# Editing a minibinder against a Thermomonospora anti-sigma factor antagonist

The surface that the binder covered on its target, an anti-sigma factor antagonist from Thermomonospora, was largely helical. Nonpolar side chains lay between small hydroxyl-bearing residues on one side and positively charged residues on the other.

Target sequence: MRKVLTNEPQLDIATEAAADTNGWVIIRATGELDLATAPRLLEHVTGLTEDHRCPHVVLDLADLGFCDSTGLGTLITLHKRMQAAAGVLVLAGLTGQPLDLLARTGMDRRLALAADVAAATARSA

Starting binder, 94 residues: GEKEREKGIGEAAKAYNKAAPVLPKEERKELLSLVLQLIFIITKLKPKKMIKFFKKLIKLINKMKNAKPKDREAVLNELEELIIEVFHADFDAN

Structure prediction before any mutation:
Amino acid sequence: MRKVLTNEPQLDIATEAAADTNGWVIIRATGELDLATAPRLLEHVTGLTEDHRCPHVVLDLADLGFCDSTGLGTLITLHKRMQAAAGVLVLAGLTGQPLDLLARTGMDRRLALAADVAAATARSA
Amino acid sequence: GEKEREKGIGEAAKAYNKAAPVLPKEERKELLSLVLQLIFIITKLKPKKMIKFFKKLIKLINKMKNAKPKDREAVLNELEELIIEVFHADFDAN
Repeated sequence: MRKVLTNEPQLDIATEAAADTNGWVIIRATGELDLATAPRLLEHVTGLTEDHRCPHVVLDLADLGFCDSTGLGTLITLHKRMQAAAGVLVLAGLTGQPLDLLARTGMDRRLALAADVAAATARSA
Repeated sequence: GEKEREKGIGEAAKAYNKAAPVLPKEERKELLSLVLQLIFIITKLKPKKMIKFFKKLIKLINKMKNAKPKDREAVLNELEELIIEVFHADFDAN
């Protein structure tokens, strides 16, 4: 049996199955958003919203521990895709290094942020 | 499109390869990190903006190569400022 050191990407993505999200799709991303993991997030969010009119998505990032320039570029792409579909993307729960990156780049004032999922889904209610 | 992307990447790589030998190990590593980040985010832009930002990147790589040791930190700061410019250009594009 060969010994394999797997470089599995360190990002878990889950769609929230909770009842009554006020019409929002809640997607939780846990771990690290970088070159290795960004394609999975992009495909997951796009796949869930591709055929929806005016998709409203909360991306719960409370447990996102790392985000680099590739990760931020992916968030910008997702924002644009939601905007093009007349929907919205809200980033919820950002703290630590990922929030510092957004602040340092000024993207915290351009992307829609909320303190947590509850605050994000209360929009338009 | 693809032609401009390949040309920009190739020219930026060429500029880096000329600059790297004149830099101490730590500054070479910092420059490479910024150059790779910039290549990734610039190649997401439409061709007109992509050409514009590759020219800026190559100019700063050459500036780093020619800078006196005391001035290199300022050039690295200019490269970080360029990253921010590219993010805003990406955001503003439809």

The binder's second helix lay against the target around Leu35, Ser69 and Thr70, while its fourth helix covered target Leu72, Ile76, Thr105 and Met107 and reached Lys80 and Arg110. In each round, a script made an edit to the working design, meaning the best design so far. All structures and outcomes described here were computed, and only experiments could confirm them.

## The end of the fourth helix

Round 1 made the edit I84Y, replacing an isoleucine that rested against target Thr105. The variant underperformed severely in silico. It could not be placed reliably on the target, so its contacts were unknown, but the large phenol ring may have needed more room than the site offered.

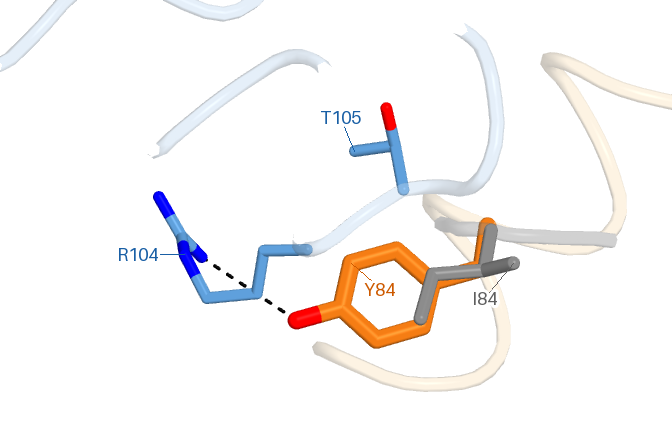
Edit I84Y near target Arg104 and Thr105, with the old side chain in gray, the new one in orange and target residues in blue. Each close-up shows one of several predicted models, with close polar atoms joined by dashes; the text counts only contacts that most of the models share.

In round 2, D92Y removed an aspartate that formed a salt bridge with target Arg110. This variant came out far behind in the prediction, again without a dependable binding arrangement. A neutral tyrosine cannot balance an arginine's charge, which suggested that the ion pair mattered.

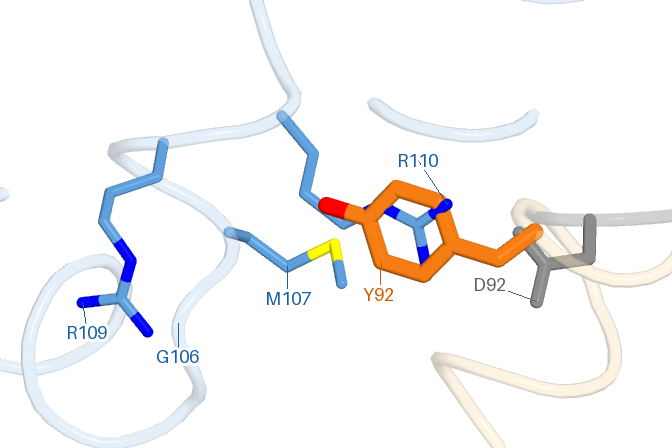
Edit D92Y with target Gly106, Met107, Arg109 and Arg110.

Round 3 tested D90S. Binder Asp90 held target Lys80 through both a salt bridge and a backbone hydrogen bond. The edit underperformed in silico. Serine kept the backbone bond but lost the salt bridge, and hydrogen bonds from binder Lys44 and His88 also disappeared. New contacts near the target's N-terminus apparently failed to compensate.

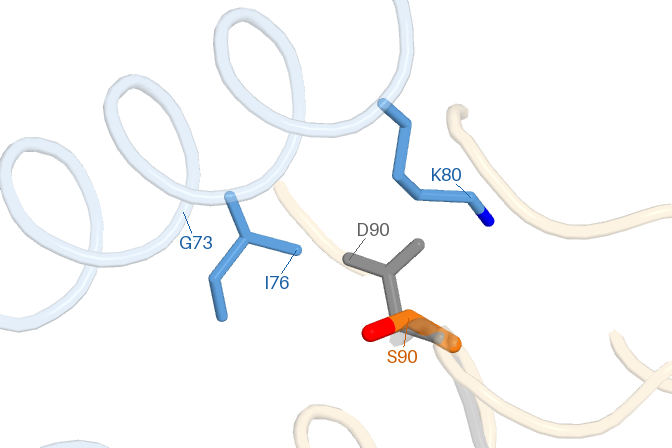
Edit D90S with target Gly73, Ile76 and Lys80.

## Ring side chains on both helices

Round 4 moved to the second helix with F40D, where the phenylalanine lay against target Leu35 and Thr70. The prediction was essentially level with the working design, and the edit was not kept. Aspartate hydrogen-bonded to Thr70, while binder Lys44 lost its bonds to target Gly73 and Thr77. The new polar contact may have offset what was lost.

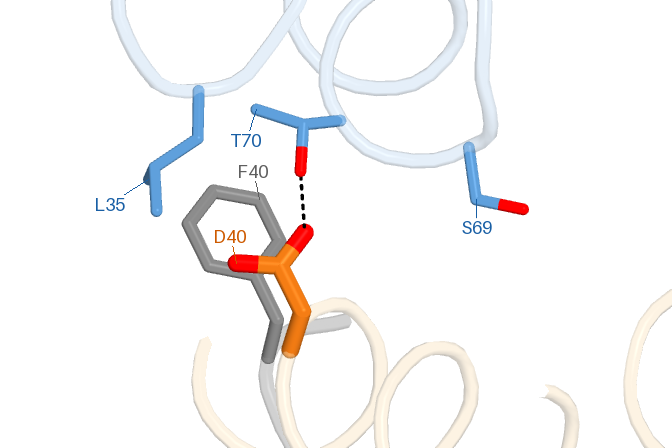
Edit F40D with target Leu35, Ser69 and Thr70.

In round 5, H88F altered a fourth-helix histidine that touched target Gly106, Met107 and Arg110 and hydrogen-bonded to Arg110 and the Thr105 backbone. The variant fell far behind in the prediction, and no trustworthy complex emerged. Phenylalanine lacks histidine's ring nitrogens, so the loss of their hydrogen bonds was a likely cause.

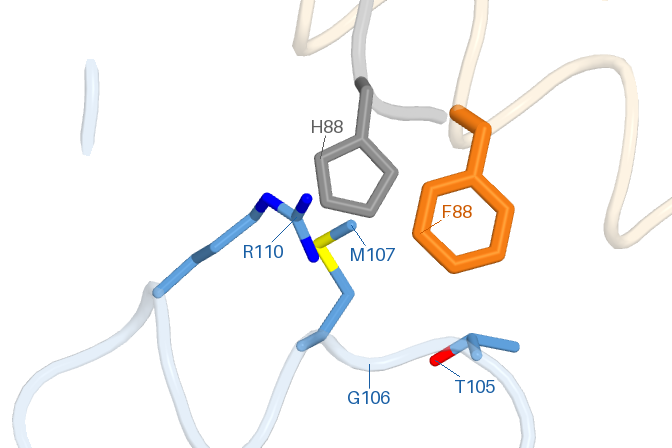
Edit H88F with target Thr105, Gly106, Met107 and Arg110.

Round 6 introduced F91K one helical turn along, where the phenylalanine sat among target Ile76, His79, Met107, Arg110 and Leu111. In silico, it underperformed by a wide margin. The binder's placement became uncertain, plausibly because lysine brought a positive charge into a largely nonpolar site beside an arginine.

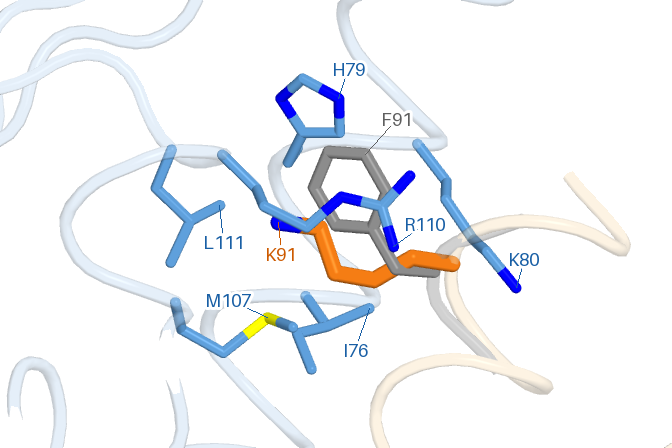
Edit F91K with target Ile76, His79, Met107 and Arg110.

With the starting sequence still the working design, round 7 replaced the same ring through F91L. This variant came out ahead in the prediction and became the working design. Leucine retained target Ile76, Met107 and Arg110, and touched Lys80 in place of His79 and Leu111. Binder Phe87 now reached target Met107 and binder Asp90 reached target Ile76, although binder Lys44 lost its hydrogen bonds. A smaller nonpolar side chain probably let its neighbors settle closer.

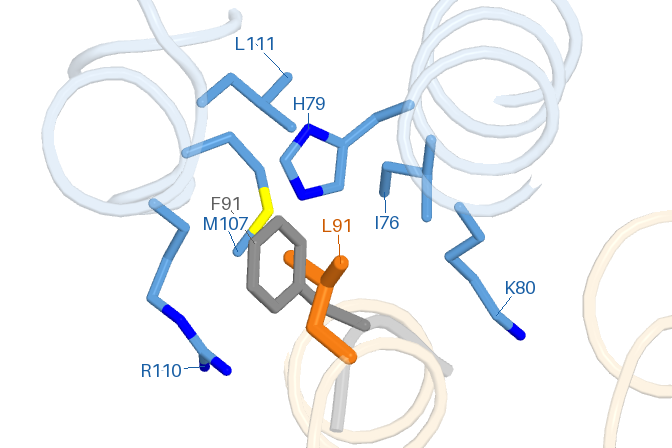
Edit F91L with target Ile76, Lys80, Met107 and Arg110.

## The rim of the interface

Round 8 tried D92F, again removing the aspartate paired with target Arg110. The result lay far behind the working design in the prediction. Phenylalanine found no lasting partner, and the binder moved, gaining contacts with target Arg2 and Ser69 while its His88 lost contact with target Met107 and a hydrogen bond to Arg110. Both aromatic replacements thus pointed to a need for the negative charge.

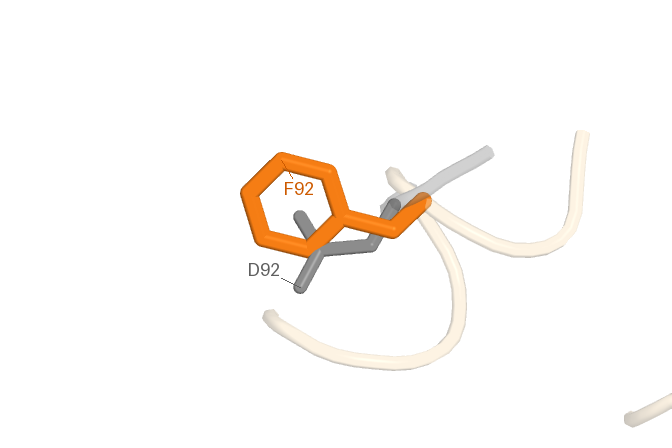
Edit D92F, with no target residue near enough to be drawn.

In round 9, F40W enlarged the ring that lay against target Leu35 and Thr70. Tryptophan underperformed in silico, even though it kept both partners and added target Pro39. The contacts did not explain the decline, but they showed that touching more of the target need not improve a prediction.

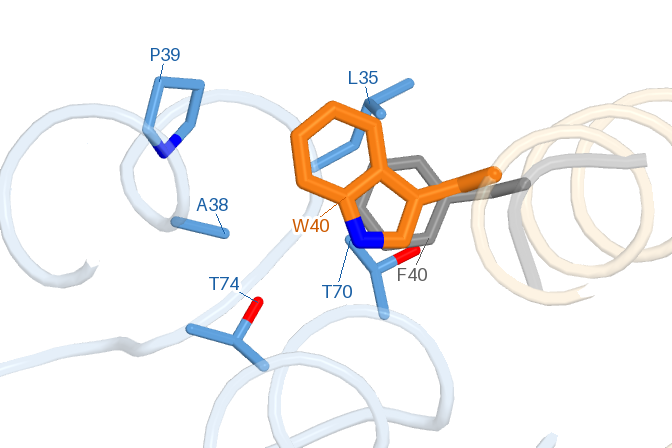
Edit F40W with target Leu35, Pro39 and Thr70.

Round 10 made E80S in the fourth helix, at a glutamate that then had no persistent partner on the target. The variant came out behind in the prediction. Serine had no partner either, leaving no direct explanation. Its weaker tendency to form helices, or the loss of long-range attraction to target Arg2, might have contributed.

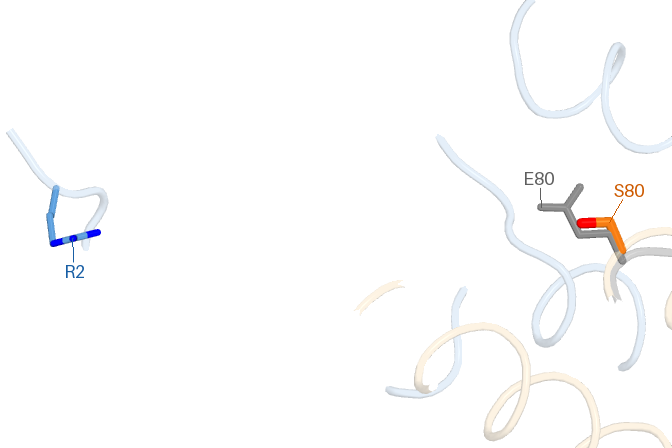
Edit E80S with target Arg2.

## The nonpolar center

Round 11 tested F87Y, adding a hydroxyl to a fourth-helix ring that contacted target Ser69, Leu72, Ile76, Thr105 and Met107. The edit underperformed heavily in silico. Tyrosine kept those neighbors and hydrogen-bonded to the Ser69 backbone, and the binder gained contacts with target Arg2. However, binder Phe40 left target Leu35, and binder Asp90 left target Ile76. Fitting a longer, more polar ring here may have strained the rest of the interface.

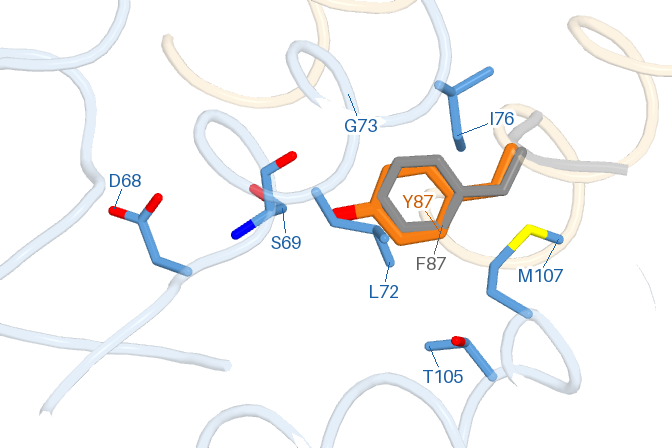
Edit F87Y with target Ser69, Leu72, Ile76, Thr105 and Met107.

In round 12, F87L put a smaller, aliphatic side chain in place of that same ring. It outperformed the working design in silico and was carried forward alongside F91L. Leucine itself touched only target Leu72 and Ile76. Elsewhere, binder Lys44 regained its hydrogen bond to target Thr77, binder Glu73 paired with target Arg2, and binder Glu80 met target Met1. Less bulk at the center seemed to allow a better fit around it.

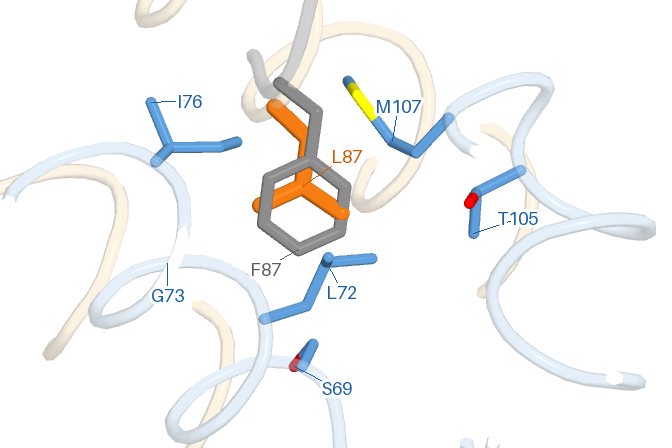
Edit F87L with target Ser69, Leu72, Ile76, Thr105 and Met107.

## Around target Ser69 and the N-terminus

Round 13 applied the same exchange to the second helix with F40L, at the ring covering target Leu35 and Thr70. Here leucine came out behind in the prediction. It reached only Leu35, while binder Gln37 lost contact with Thr70 and binder Glu73 lost its salt bridge. Phenylalanine and aspartate had both engaged Thr70, which may have helped them, though the tryptophan result showed that this alone was insufficient.

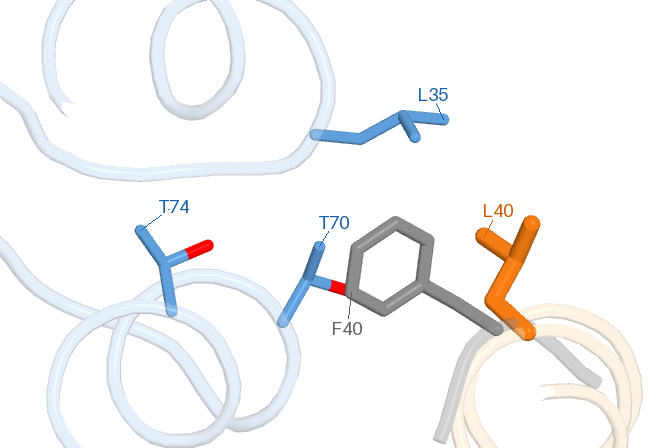
Edit F40L with target Leu35, Thr70 and Thr74.

Round 14 made Q37M. This second-helix glutamine lay against target Asp68, Ser69 and Thr70, hydrogen-bonding to the Ser69 side chain and to the backbones of Met1 and Ser69. The prediction put the variant far behind. Methionine still touched Asp68 and Thr70 but made none of those bonds, and binder Glu80 and Ile84 parted from target Met1 and Thr105, respectively. Since glutamine and methionine are similar in size, the amide was probably the important feature.

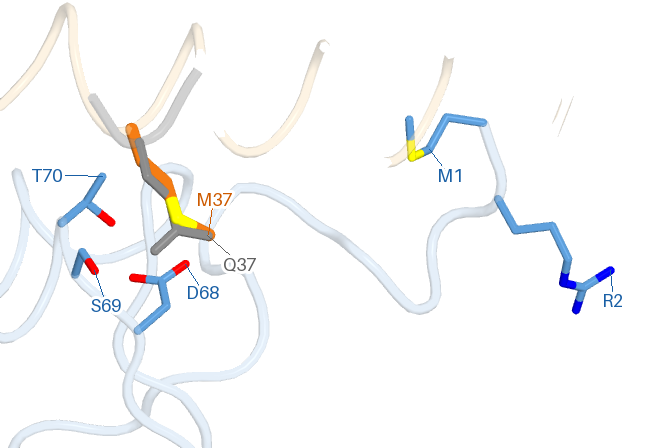
Edit Q37M with target Met1, Asp68, Ser69 and Thr70.

In round 15, I41N changed a second-helix isoleucine that only grazed target Ser69 and Thr70. Asparagine outperformed it in silico, and the edit joined F87L and F91L in the working design. The new amide hydrogen-bonded to both the backbone and the side chain of Ser69, and binder Leu87 gained contact with target Thr105. The benefit likely came from giving a polar target residue a matching partner.

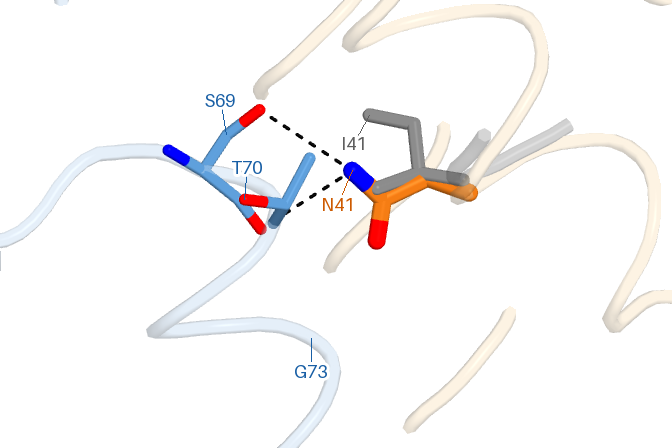
Edit I41N with target Ser69, Thr70 and Gly73.

Round 16 introduced I83H in the fourth helix, where isoleucine leaned on target Met1. The variant underperformed sharply in silico. Histidine hydrogen-bonded to target Ser69, the binder took up a different position, and its Gln37 lost its own bonds to that serine. The new interaction appeared to compete with a more valuable one.

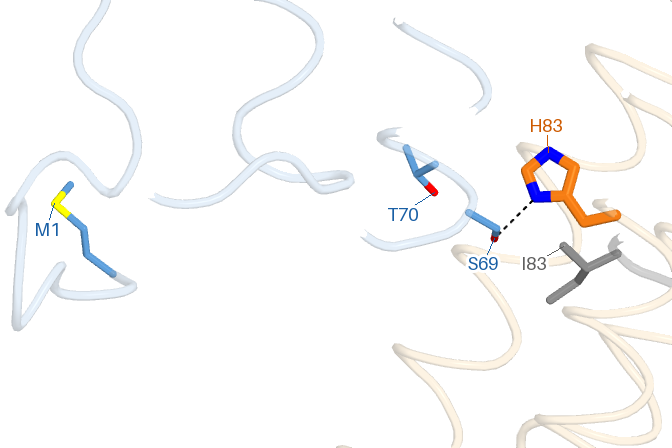
Edit I83H with target Met1, Ser69 and Thr70.

In round 17, E73Q neutralized the fourth-helix glutamate that formed a salt bridge with target Arg2. The predicted outcome hardly changed, and glutamate was retained. Glutamine made no sustained contact, so this ion pair seemed to contribute little, perhaps because it involved an exposed, mobile end of the target.

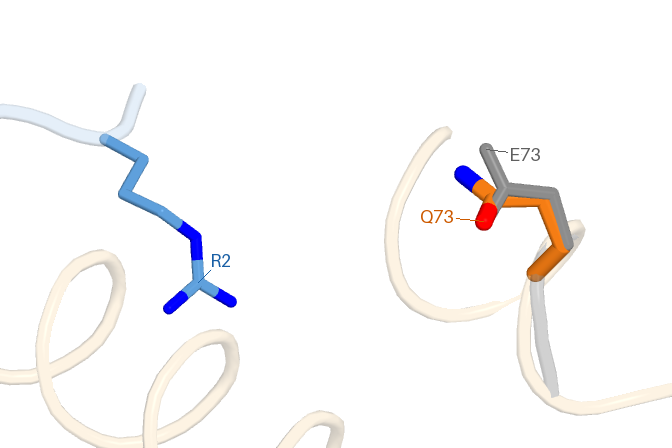
Edit E73Q with target Arg2.

Round 18 tested L76K on the same helix, at a leucine that just brushed target Arg2. The two designs were about even in silico, so the working design stood. Lysine did not engage the target, suggesting that the position was too peripheral for its charge to matter much.

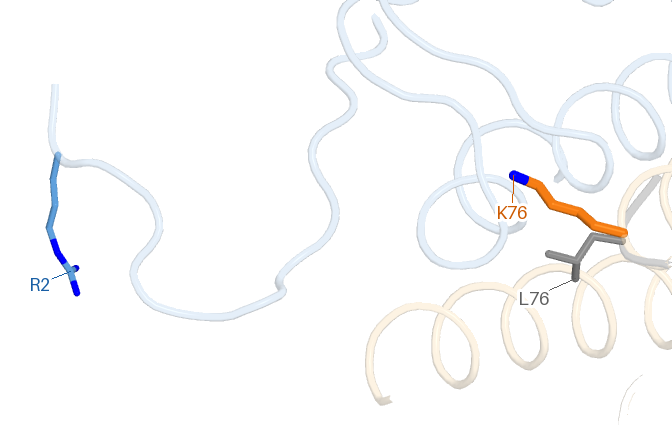
Edit L76K with target Arg2.

Round 19 made N41K, replacing the asparagine that hydrogen-bonded to target Ser69. Lysine came out far behind in the prediction and found no stable partner. Binder Gln37 also lost its bonds to Ser69 and its contact with target Asp68, bonding to target Thr70 instead. A long, charged side chain probably could not fit the compact polar network.

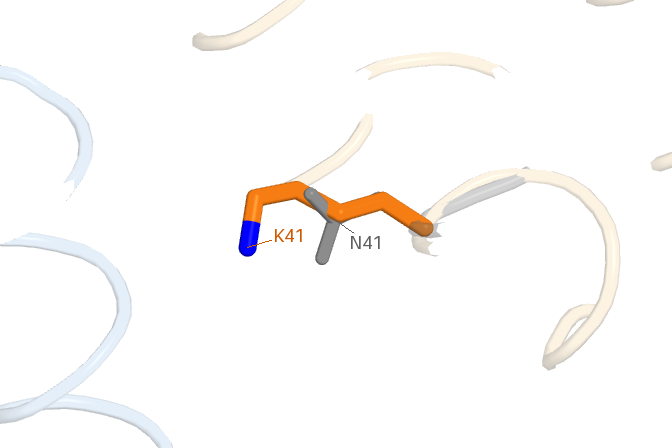
Edit N41K, with no target residue near enough to be drawn.

## The interface as a whole

The best design overall was the one from round 15, carrying I41N, F87L and F91L. It outperformed the starting binder in silico by a large margin, and its interface was predicted with confidence.

Final binder: GEKEREKGIGEAAKAYNKAAPVLPKEERKELLSLVLQLIFNITKLKPKKMIKFFKKLIKLINKMKNAKPKDREAVLNELEELIIEVLHADLDAN

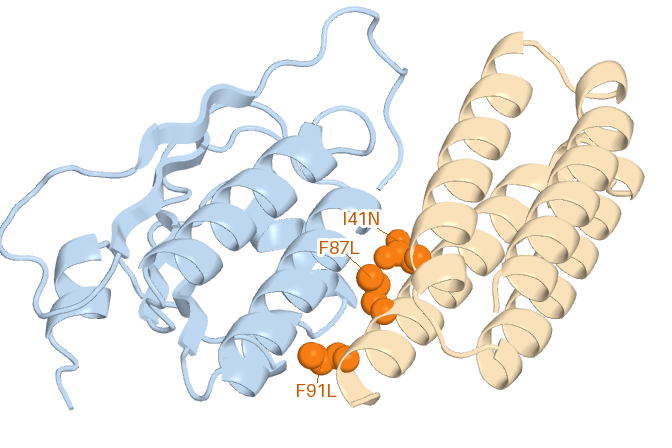
The whole final complex, with the target in pale blue, the binder in pale orange and side chains that differ from the start as orange spheres.

The predictions favored moderately sized nonpolar side chains over target Leu72, Ile76 and Met107. Leucine was preferred to phenylalanine at binder positions 87 and 91, and isoleucine to tyrosine at position 84. Beside this patch, they favored the neutral amides of binder Gln37 and Asn41, both hydrogen-bonded to target Ser69.

Along the basic edge, the favored arrangement paired binder Asp90 with target Lys80 and binder Asp92 with target Arg110, while binder His88 bonded to Arg110 and the target's Thr105 backbone. Binder Glu80, which in the final model formed salt bridges with target Arg2 and Arg104, was also worth keeping. Nothing tried surpassed binder Phe40, although aspartate matched it, and binder positions 73 and 76 tolerated the edits made there.

The changes to avoid, according to the predictions, were aromatic rings in place of binder His88 or Asp92, tyrosine at binder positions 84 or 87, lysine at 41 or 91, and any edit that pulled binder Gln37 away from target Ser69, even one that supplied a hydrogen bond of its own.